Mutating an antibody Fv against a Pseudanabaena DUF3143 protein

The target is a DUF3143 domain-containing protein from an unclassified Pseudanabaena, or possibly one domain of it: MHLPSSDTPLYNHPLPAIESWLQNQGCKQDKNNVSSWYVRRNGWEAEISMDIEEIRVRYINAIAGNKDIQRVFPYSLSRRDIEDAIFTGP

The starting Fv has a heavy chain (HC) and a light chain (LC), each numbered sequentially: VH: QVQLVQSGAEVKKPGASVKVSCKASGYTFTKYTHVWVRQAPGQGLEWMGDLFPSIGKAFYSENFKGRVTMTRDTSTSTVYMELSSLRSEDTAVYYCARLVLLYKYFDHWGQGTLVTVSS VL: DIQMTQSPSSLSASVGDRVTITCQASQDIYGSLSWYQQKPGKAPKLLIYYTDKLADGVPSRFSGSGSGQDYTLTISSLQPEDFATYYCLQNVFGTATFGQGTKLEIK

Folding the sequences together gives this model.
């Protein structure tokens, strides 16, 4: 599966290319909910959800008191911008 | 519910410009990409371009680049398509539609606007 | 650019017939194909999206299938209201391309 250039808006990627990109970032797809992905990095973890017009990211227990941080990124952003925003962490 | 209501029919002379409007209702306008598609009499459908209302960015078909401009007014939930330097072959019904980005399909269409270009 | 070749250009069929319309892309479109119905004087109406997903309110006699470059719309039992022109659309990389259309006439 080829990836369009990283400057390409995410919506201009074939869906399998987006899935391959998430896998390459170390994300694991939920086998019971194919739009849901999980990633664990040094010092943080997140659920990534592919919604109709946007990616939703829930950083799990990212605030004191076991609270989550939720961020939303529209598919019209470039893959590079979304990658930088998500995988830098909370 | 979801509606796209377009401006009325236009009659233009060659060399003029036309601006067609498409007013959205029943959804959050800035959450969806909008497209313009035209259909010449007796012909198929031809994509003209996309507009992303949240940032106001448009992406145009190369067949129309230089002659088409797409804009929006977020306060009225309206997208516009302006086609300049009209020719007789630009006679067509012009449609706006809503693009669903995840699966890349046009789920709702305006009623169409007939633009007739004649000398 | 991705070319979409739709077959046949026109056909006549009887009520109750099974009808098959095909679209072939010039390259892999990764299932990113939708089908539209257009009746005379009306805007197109979505039938099927992402190969085989039935749009809300569309009768179950309509179905889609395919992969790679080859996609099919099937009407399992043709009804009088199905006379129309049918279009496929690909939009996988952001430059949308319609097939040239299939005019279905019912006798």

All structures and binding outcomes described here are computational predictions rather than measurements.

The first round introduces LC Y50R, which seems not to matter for predicted binding. LC Tyr50, in CDR-L2, rests against Leu15 in a helix of the target, whereas arginine only grazes it. Elsewhere, HC Leu102 picks up contact with Leu15, and the target's Glu53 gains a hydrogen bond from HC Thr33 while losing its packing with HC Tyr32. These small gains and losses may cancel. The starting sequence remains the working design.

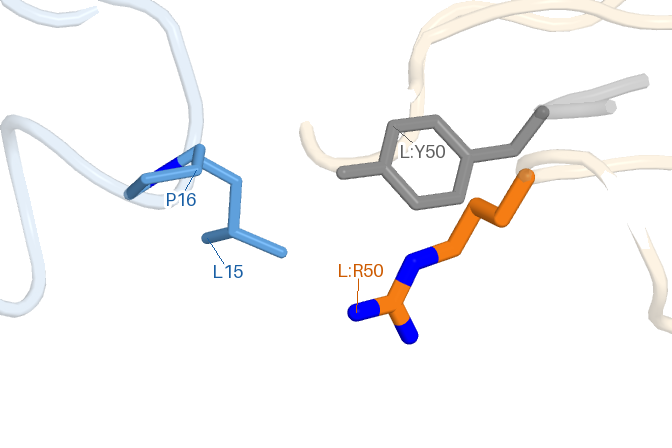
LC Y50R beside the target's Leu15 and Pro16, with the old side chain in gray, the new one in orange and target residues in blue. In every panel, a dashed line is a polar contact in that particular model; the text follows the consensus of the predictions, so the two can differ.

LC F93D is predicted to loosen the binder's hold on the target. In CDR-L3, Phe93 lies against the target's Pro14, a natural pairing of an aromatic ring with a nonpolar one. The aspartate variant cannot be placed reliably on the target, so its contacts are unknown, but a short, charged side chain is probably a poor cover for proline. Phenylalanine is kept.

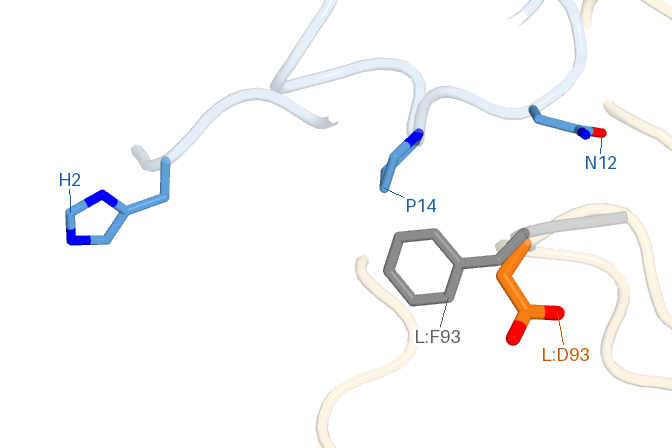
LC F93D with the target's His2, Asn12 and Pro14.

Following LC V92Q, one position earlier in the same loop, the modelled complex is less stable. Val92 also leans on the target's Pro14, and the glutamine variant again has no dependable binding geometry. Together with the previous round, this suggests that Pro14 is better served by nonpolar neighbors than by polar ones. Valine stays.

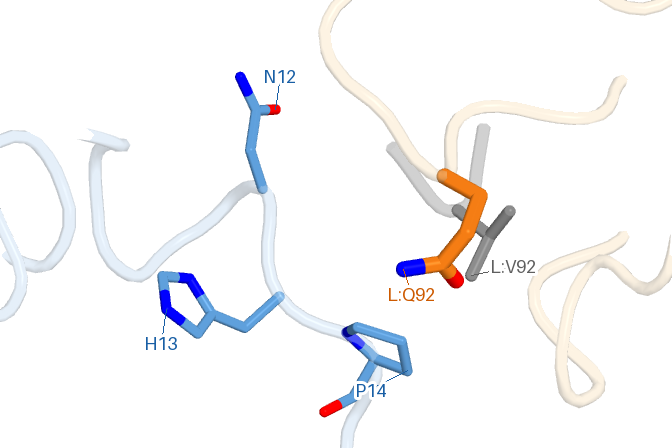
LC V92Q with the target's Asn12, His13 and Pro14.

Between the working design and the LC Y50W variant, the better predicted binder is the working design. Tryptophan might be expected to extend the contact of Tyr50 with the target's Leu15, yet no convincing arrangement of the complex emerges. Since flexible arginine is tolerated here, the difficulty may lie in accommodating a broad, rigid indole. The mutation is dropped.

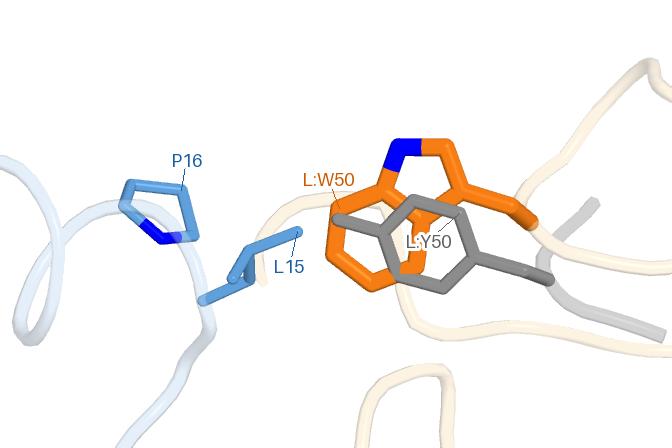
LC Y50W with the target's Leu15 and Pro16.

HC K104S appears to hurt predicted binding severely. Lys104, in CDR-H3, donates hydrogen bonds to the target backbone at Tyr11 and His13, an arrangement suited to a long side chain ending in a positive charge. The serine variant's position on the target is uncertain. Serine is presumably too short to reach the same carbonyls, which would make this lysine an important anchor, and it is retained.

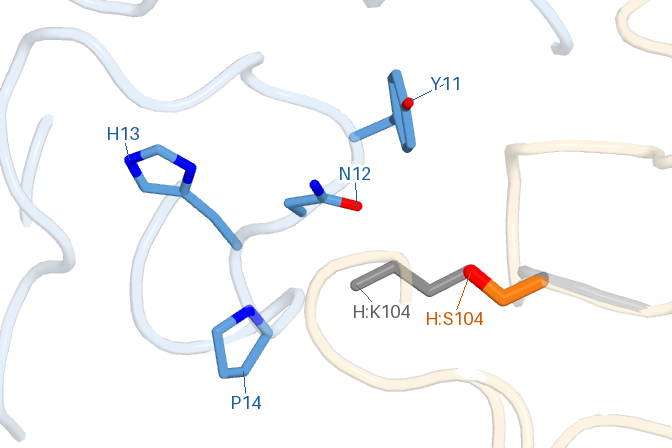
HC K104S, with the variant laid onto the earlier design's pose, beside the target's Tyr11, Asn12, His13 and Pro14.

HC L101K makes the predicted hold on the target much tighter. Leu101, also in CDR-H3, packs against the target's Tyr11, Glu53 and Tyr75 and forms a backbone hydrogen bond to Glu53. Lysine preserves all of this and adds a salt bridge with Glu53. The likely explanation is that its methylene chain substitutes for leucine against the tyrosines, while its amine supplies a counter-charge that leucine cannot offer. This variant becomes the working design.

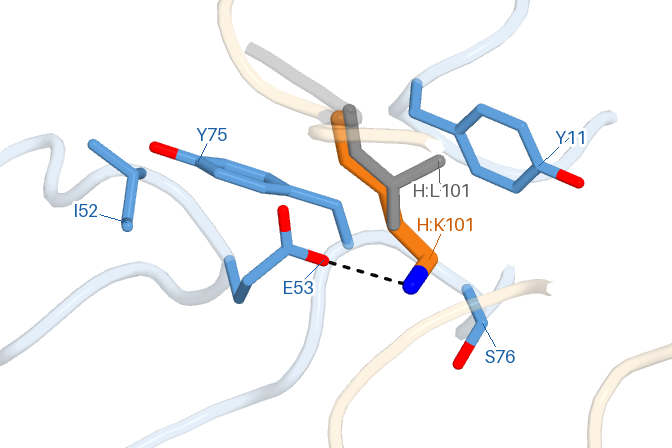
HC L101K with the target's Tyr11, Ile52, Glu53, Tyr75 and Ser76.

After the double mutation HC Y32F/LC Y30G, the complex is predicted to be far less stable. In the working design, HC Tyr32 in CDR-H1 touches the target's Glu53, and LC Tyr30 in CDR-L1 spans its Met1, Pro14 and Pro16. The variant yields no trustworthy model of the complex. Removing an entire ring from the proline-rich patch looks more disruptive than removing a hydroxyl, but the two effects cannot be separated. Neither mutation is carried forward.

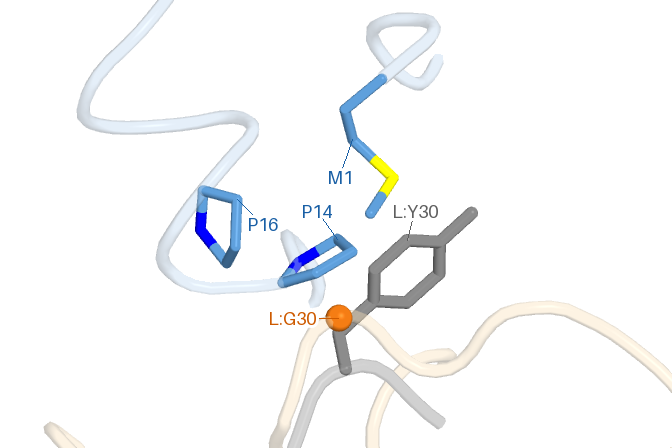
LC Y30G with the target's Met1, Pro14 and Pro16.

Set against HC L102I/LC G94A, the working design is by far the better predicted binder. HC Leu102, in CDR-H3, packs on the target's Met50, Ile52 and Tyr75, and its main chain hydrogen-bonds to that of Ile52. LC Gly94, in CDR-L3, only brushes the target's Asn12. The variant has no well-defined placement. Isoleucine branches closer to the backbone and could disturb the main-chain pairing, while alanine could restrict a turn that needs glycine. Either or both may be responsible, and both are discarded.

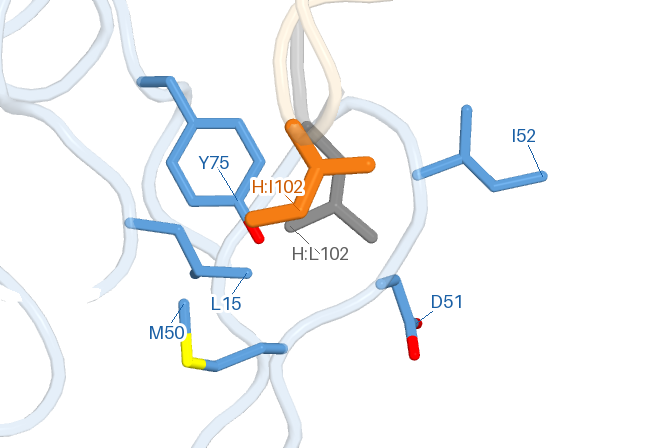
HC L102I with the target's Leu15, Met50, Asp51, Ile52 and Tyr75.

HC I55E seems to help binding in the prediction. Neither isoleucine nor glutamate at this CDR-H2 position touches the target consistently, so the contacts do not explain the gain. A charged residue may simply suit this part of the loop better than a hydrophobic one, although that is conjecture. Glu55 joins Lys101 in the HC of the working design.

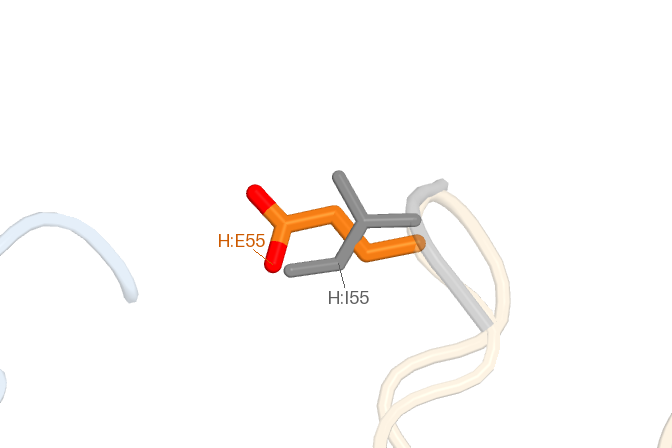
HC I55E, with no target residue close enough to be drawn.

HC Y32H/LC G94D leaves the computed grip on the target looser. HC His32 packs on the target's Glu53 as tyrosine does, and LC Asp94, like glycine, scarcely meets its Asn12. The differences appear in CDR-H3. HC Lys104 gains packing on the target's Tyr11 and a hydrogen bond to Asn12 but gives up its bond to the His13 backbone, and HC Leu102 loses contact with Tyr75. The new aspartate might draw the lysine out of position, though neither mutation is tested alone. The working design is unchanged.

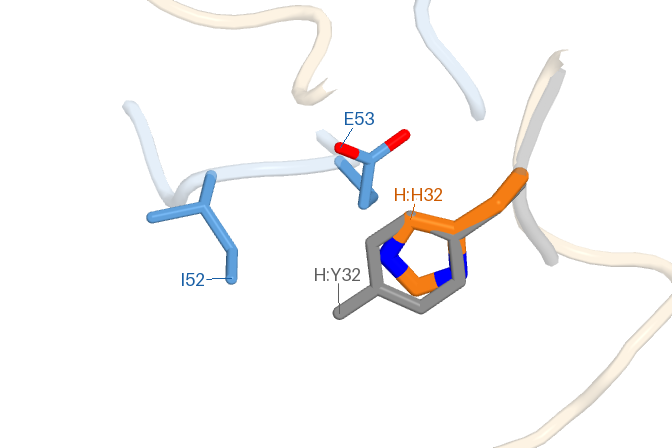
HC Y32H with the target's Ile52 and Glu53.

With HC Y32T/P53V, the modelled complex is more stable. The small HC Thr32 largely gives up the tyrosine's contact with the target's Glu53, and HC position 53, in CDR-H2, makes no lasting contact as either proline or valine. Their neighbors do shift. HC Lys31 now packs on the target's Glu54, HC Glu55 hydrogen-bonds to its Ser76, and HC Lys101 exchanges the backbone hydrogen bond to Glu53 for a main-chain pairing with Ile52. HC Leu102 loses Tyr75 here too, so that loss need not be costly. The benefit probably comes from a resettling of the loops, and it cannot be assigned to one mutation. Both enter the working design.

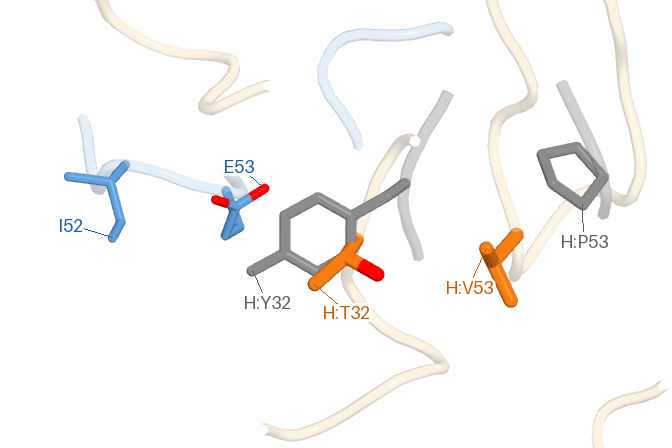
HC Y32T/P53V with the target's Ile52 and Glu53.

Of the working design and the HC L102M variant, the former is expected to bind better. Leu102 at this stage packs on the target's Met50, Asp51 and Ile52. Methionine keeps Met50, Ile52 and the main-chain hydrogen bond but loses Asp51, and a backbone hydrogen bond between LC Phe93 and the target's Asn12 also disappears. Hydrophobicity alone is apparently not enough, and the particular branched shape of leucine may fit this strand edge better. Leucine is retained.

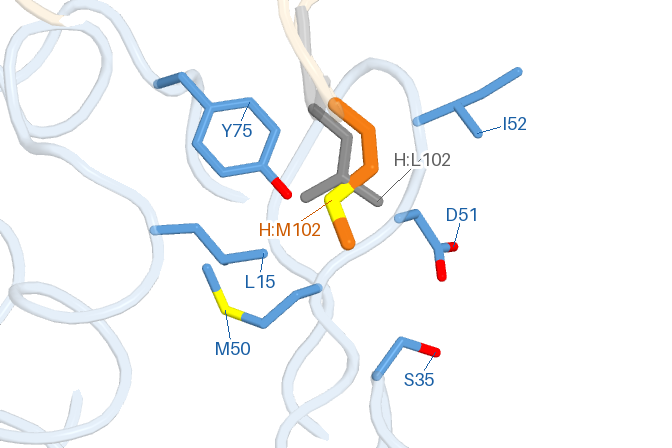
HC L102M with the target's Leu15, Ser35, Met50, Asp51, Ile52 and Tyr75.

HC F52Y/F59Y, which adds a hydroxyl to each of two CDR-H2 rings, seems to harm predicted binding. HC Phe52 contacts the target's Tyr11 and Ser76, whereas tyrosine keeps only Tyr11. HC Phe59 has no consistent partner, and tyrosine there merely skims the target's Pro9 and Tyr11. The backbone bond from LC Phe93 to the target's Asn12 is lost again. The hydroxyls may add bulk and a desolvation cost without finding partners, though their separate effects are unknown. The pair is set aside.

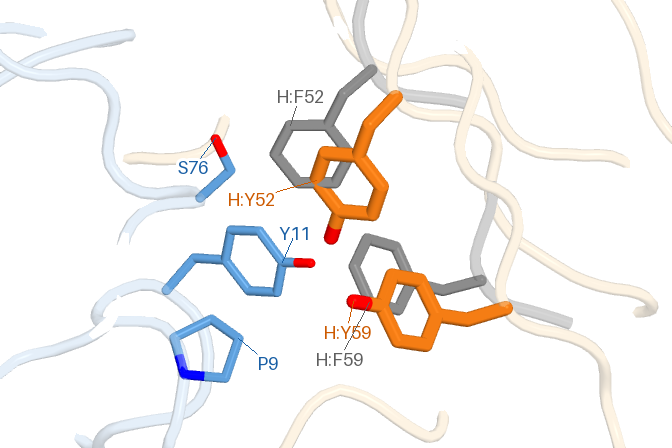
HC F52Y/F59Y with the target's Pro9, Tyr11 and Ser76.

HC D107S tightens the predicted hold on the target. Position 107, at the base of CDR-H3, has no stable target contact before or after the mutation, but HC Arg98 now forms a salt bridge with the target's Glu53. In many antibodies, an arginine and an aspartate at these positions pair with each other. Removing the aspartate therefore plausibly frees the arginine to engage the target. Serine is adopted into the working design.

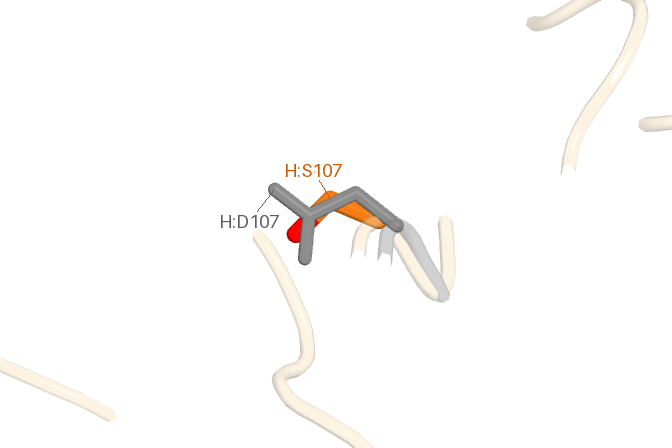
HC D107S, with no target residue near enough to be shown.

Following HC L102W/K104F, the computed complex is much less stable, and the binder cannot be positioned with any certainty. Leu102 normally fits against the target's Met50, Asp51 and Ile52, while Lys104 packs on its Tyr11 and bonds to the backbone of Tyr11 and His13. Tryptophan may be too large for the first site, and the phenylalanine side chain cannot donate hydrogen bonds at the second. Their shares of the loss are unknown, but the result agrees with the earlier single mutations at both positions. Neither is kept.

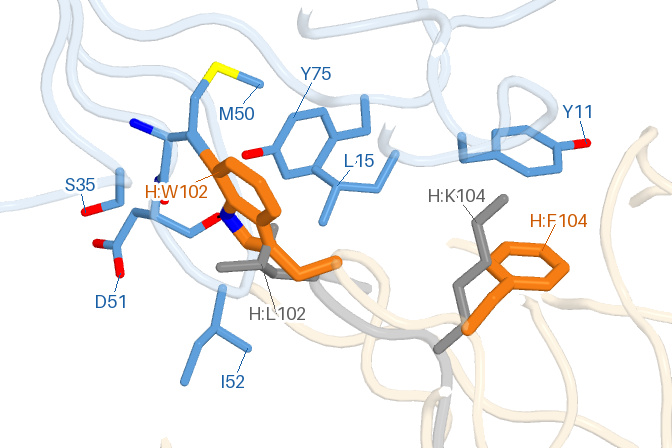
HC L102W/K104F with the target's Tyr11, Leu15, Ser35, Met50, Asp51, Ile52 and Tyr75.

The best design overall carries HC Y32T/P53V/I55E/L101K/D107S with an unaltered LC. Its interface is modelled with confidence, and it is predicted to bind far better than the starting Fv: VH: QVQLVQSGAEVKKPGASVKVSCKASGYTFTKTTHVWVRQAPGQGLEWMGDLFVSEGKAFYSENFKGRVTMTRDTSTSTVYMELSSLRSEDTAVYYCARLVKLYKYFSHWGQGTLVTVSS VL: DIQMTQSPSSLSASVGDRVTITCQASQDIYGSLSWYQQKPGKAPKLLIYYTDKLADGVPSRFSGSGSGQDYTLTISSLQPEDFATYYCLQNVFGTATFGQGTKLEIK

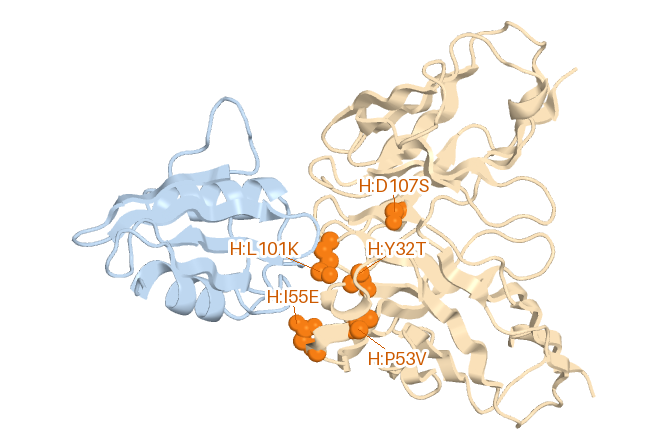
The whole final complex, with the target in pale blue, the binder in pale orange and the side chains that differ from the start as orange spheres.

The predictions favor a binder that presents positive charge to the target's acidic pair, with HC Lys101 and HC Arg98 at Glu53 and HC Lys31 at Glu54. CDR-H3 carries much of the interface. It does best with lysine at 101, which combines charge with packing on the target's Tyr11 and Tyr75, leucine at 102 against Met50 to Ile52, and lysine at 104 to reach the backbone of Tyr11 and His13. The target's Pro14, Leu15 and Pro16 are covered by aromatic and nonpolar side chains from LC Tyr30, Tyr50, Val92 and Phe93 and HC Tyr103, while HC Phe52 lies on its Tyr11. At the periphery, the models prefer glutamate at HC 55, serine at HC 107, and HC Thr32 together with HC Val53. They argue against polar replacements at LC 92 and 93, tryptophan at LC 50, and giving up HC Leu102 or HC Lys104, even for a residue as similar as methionine is to leucine.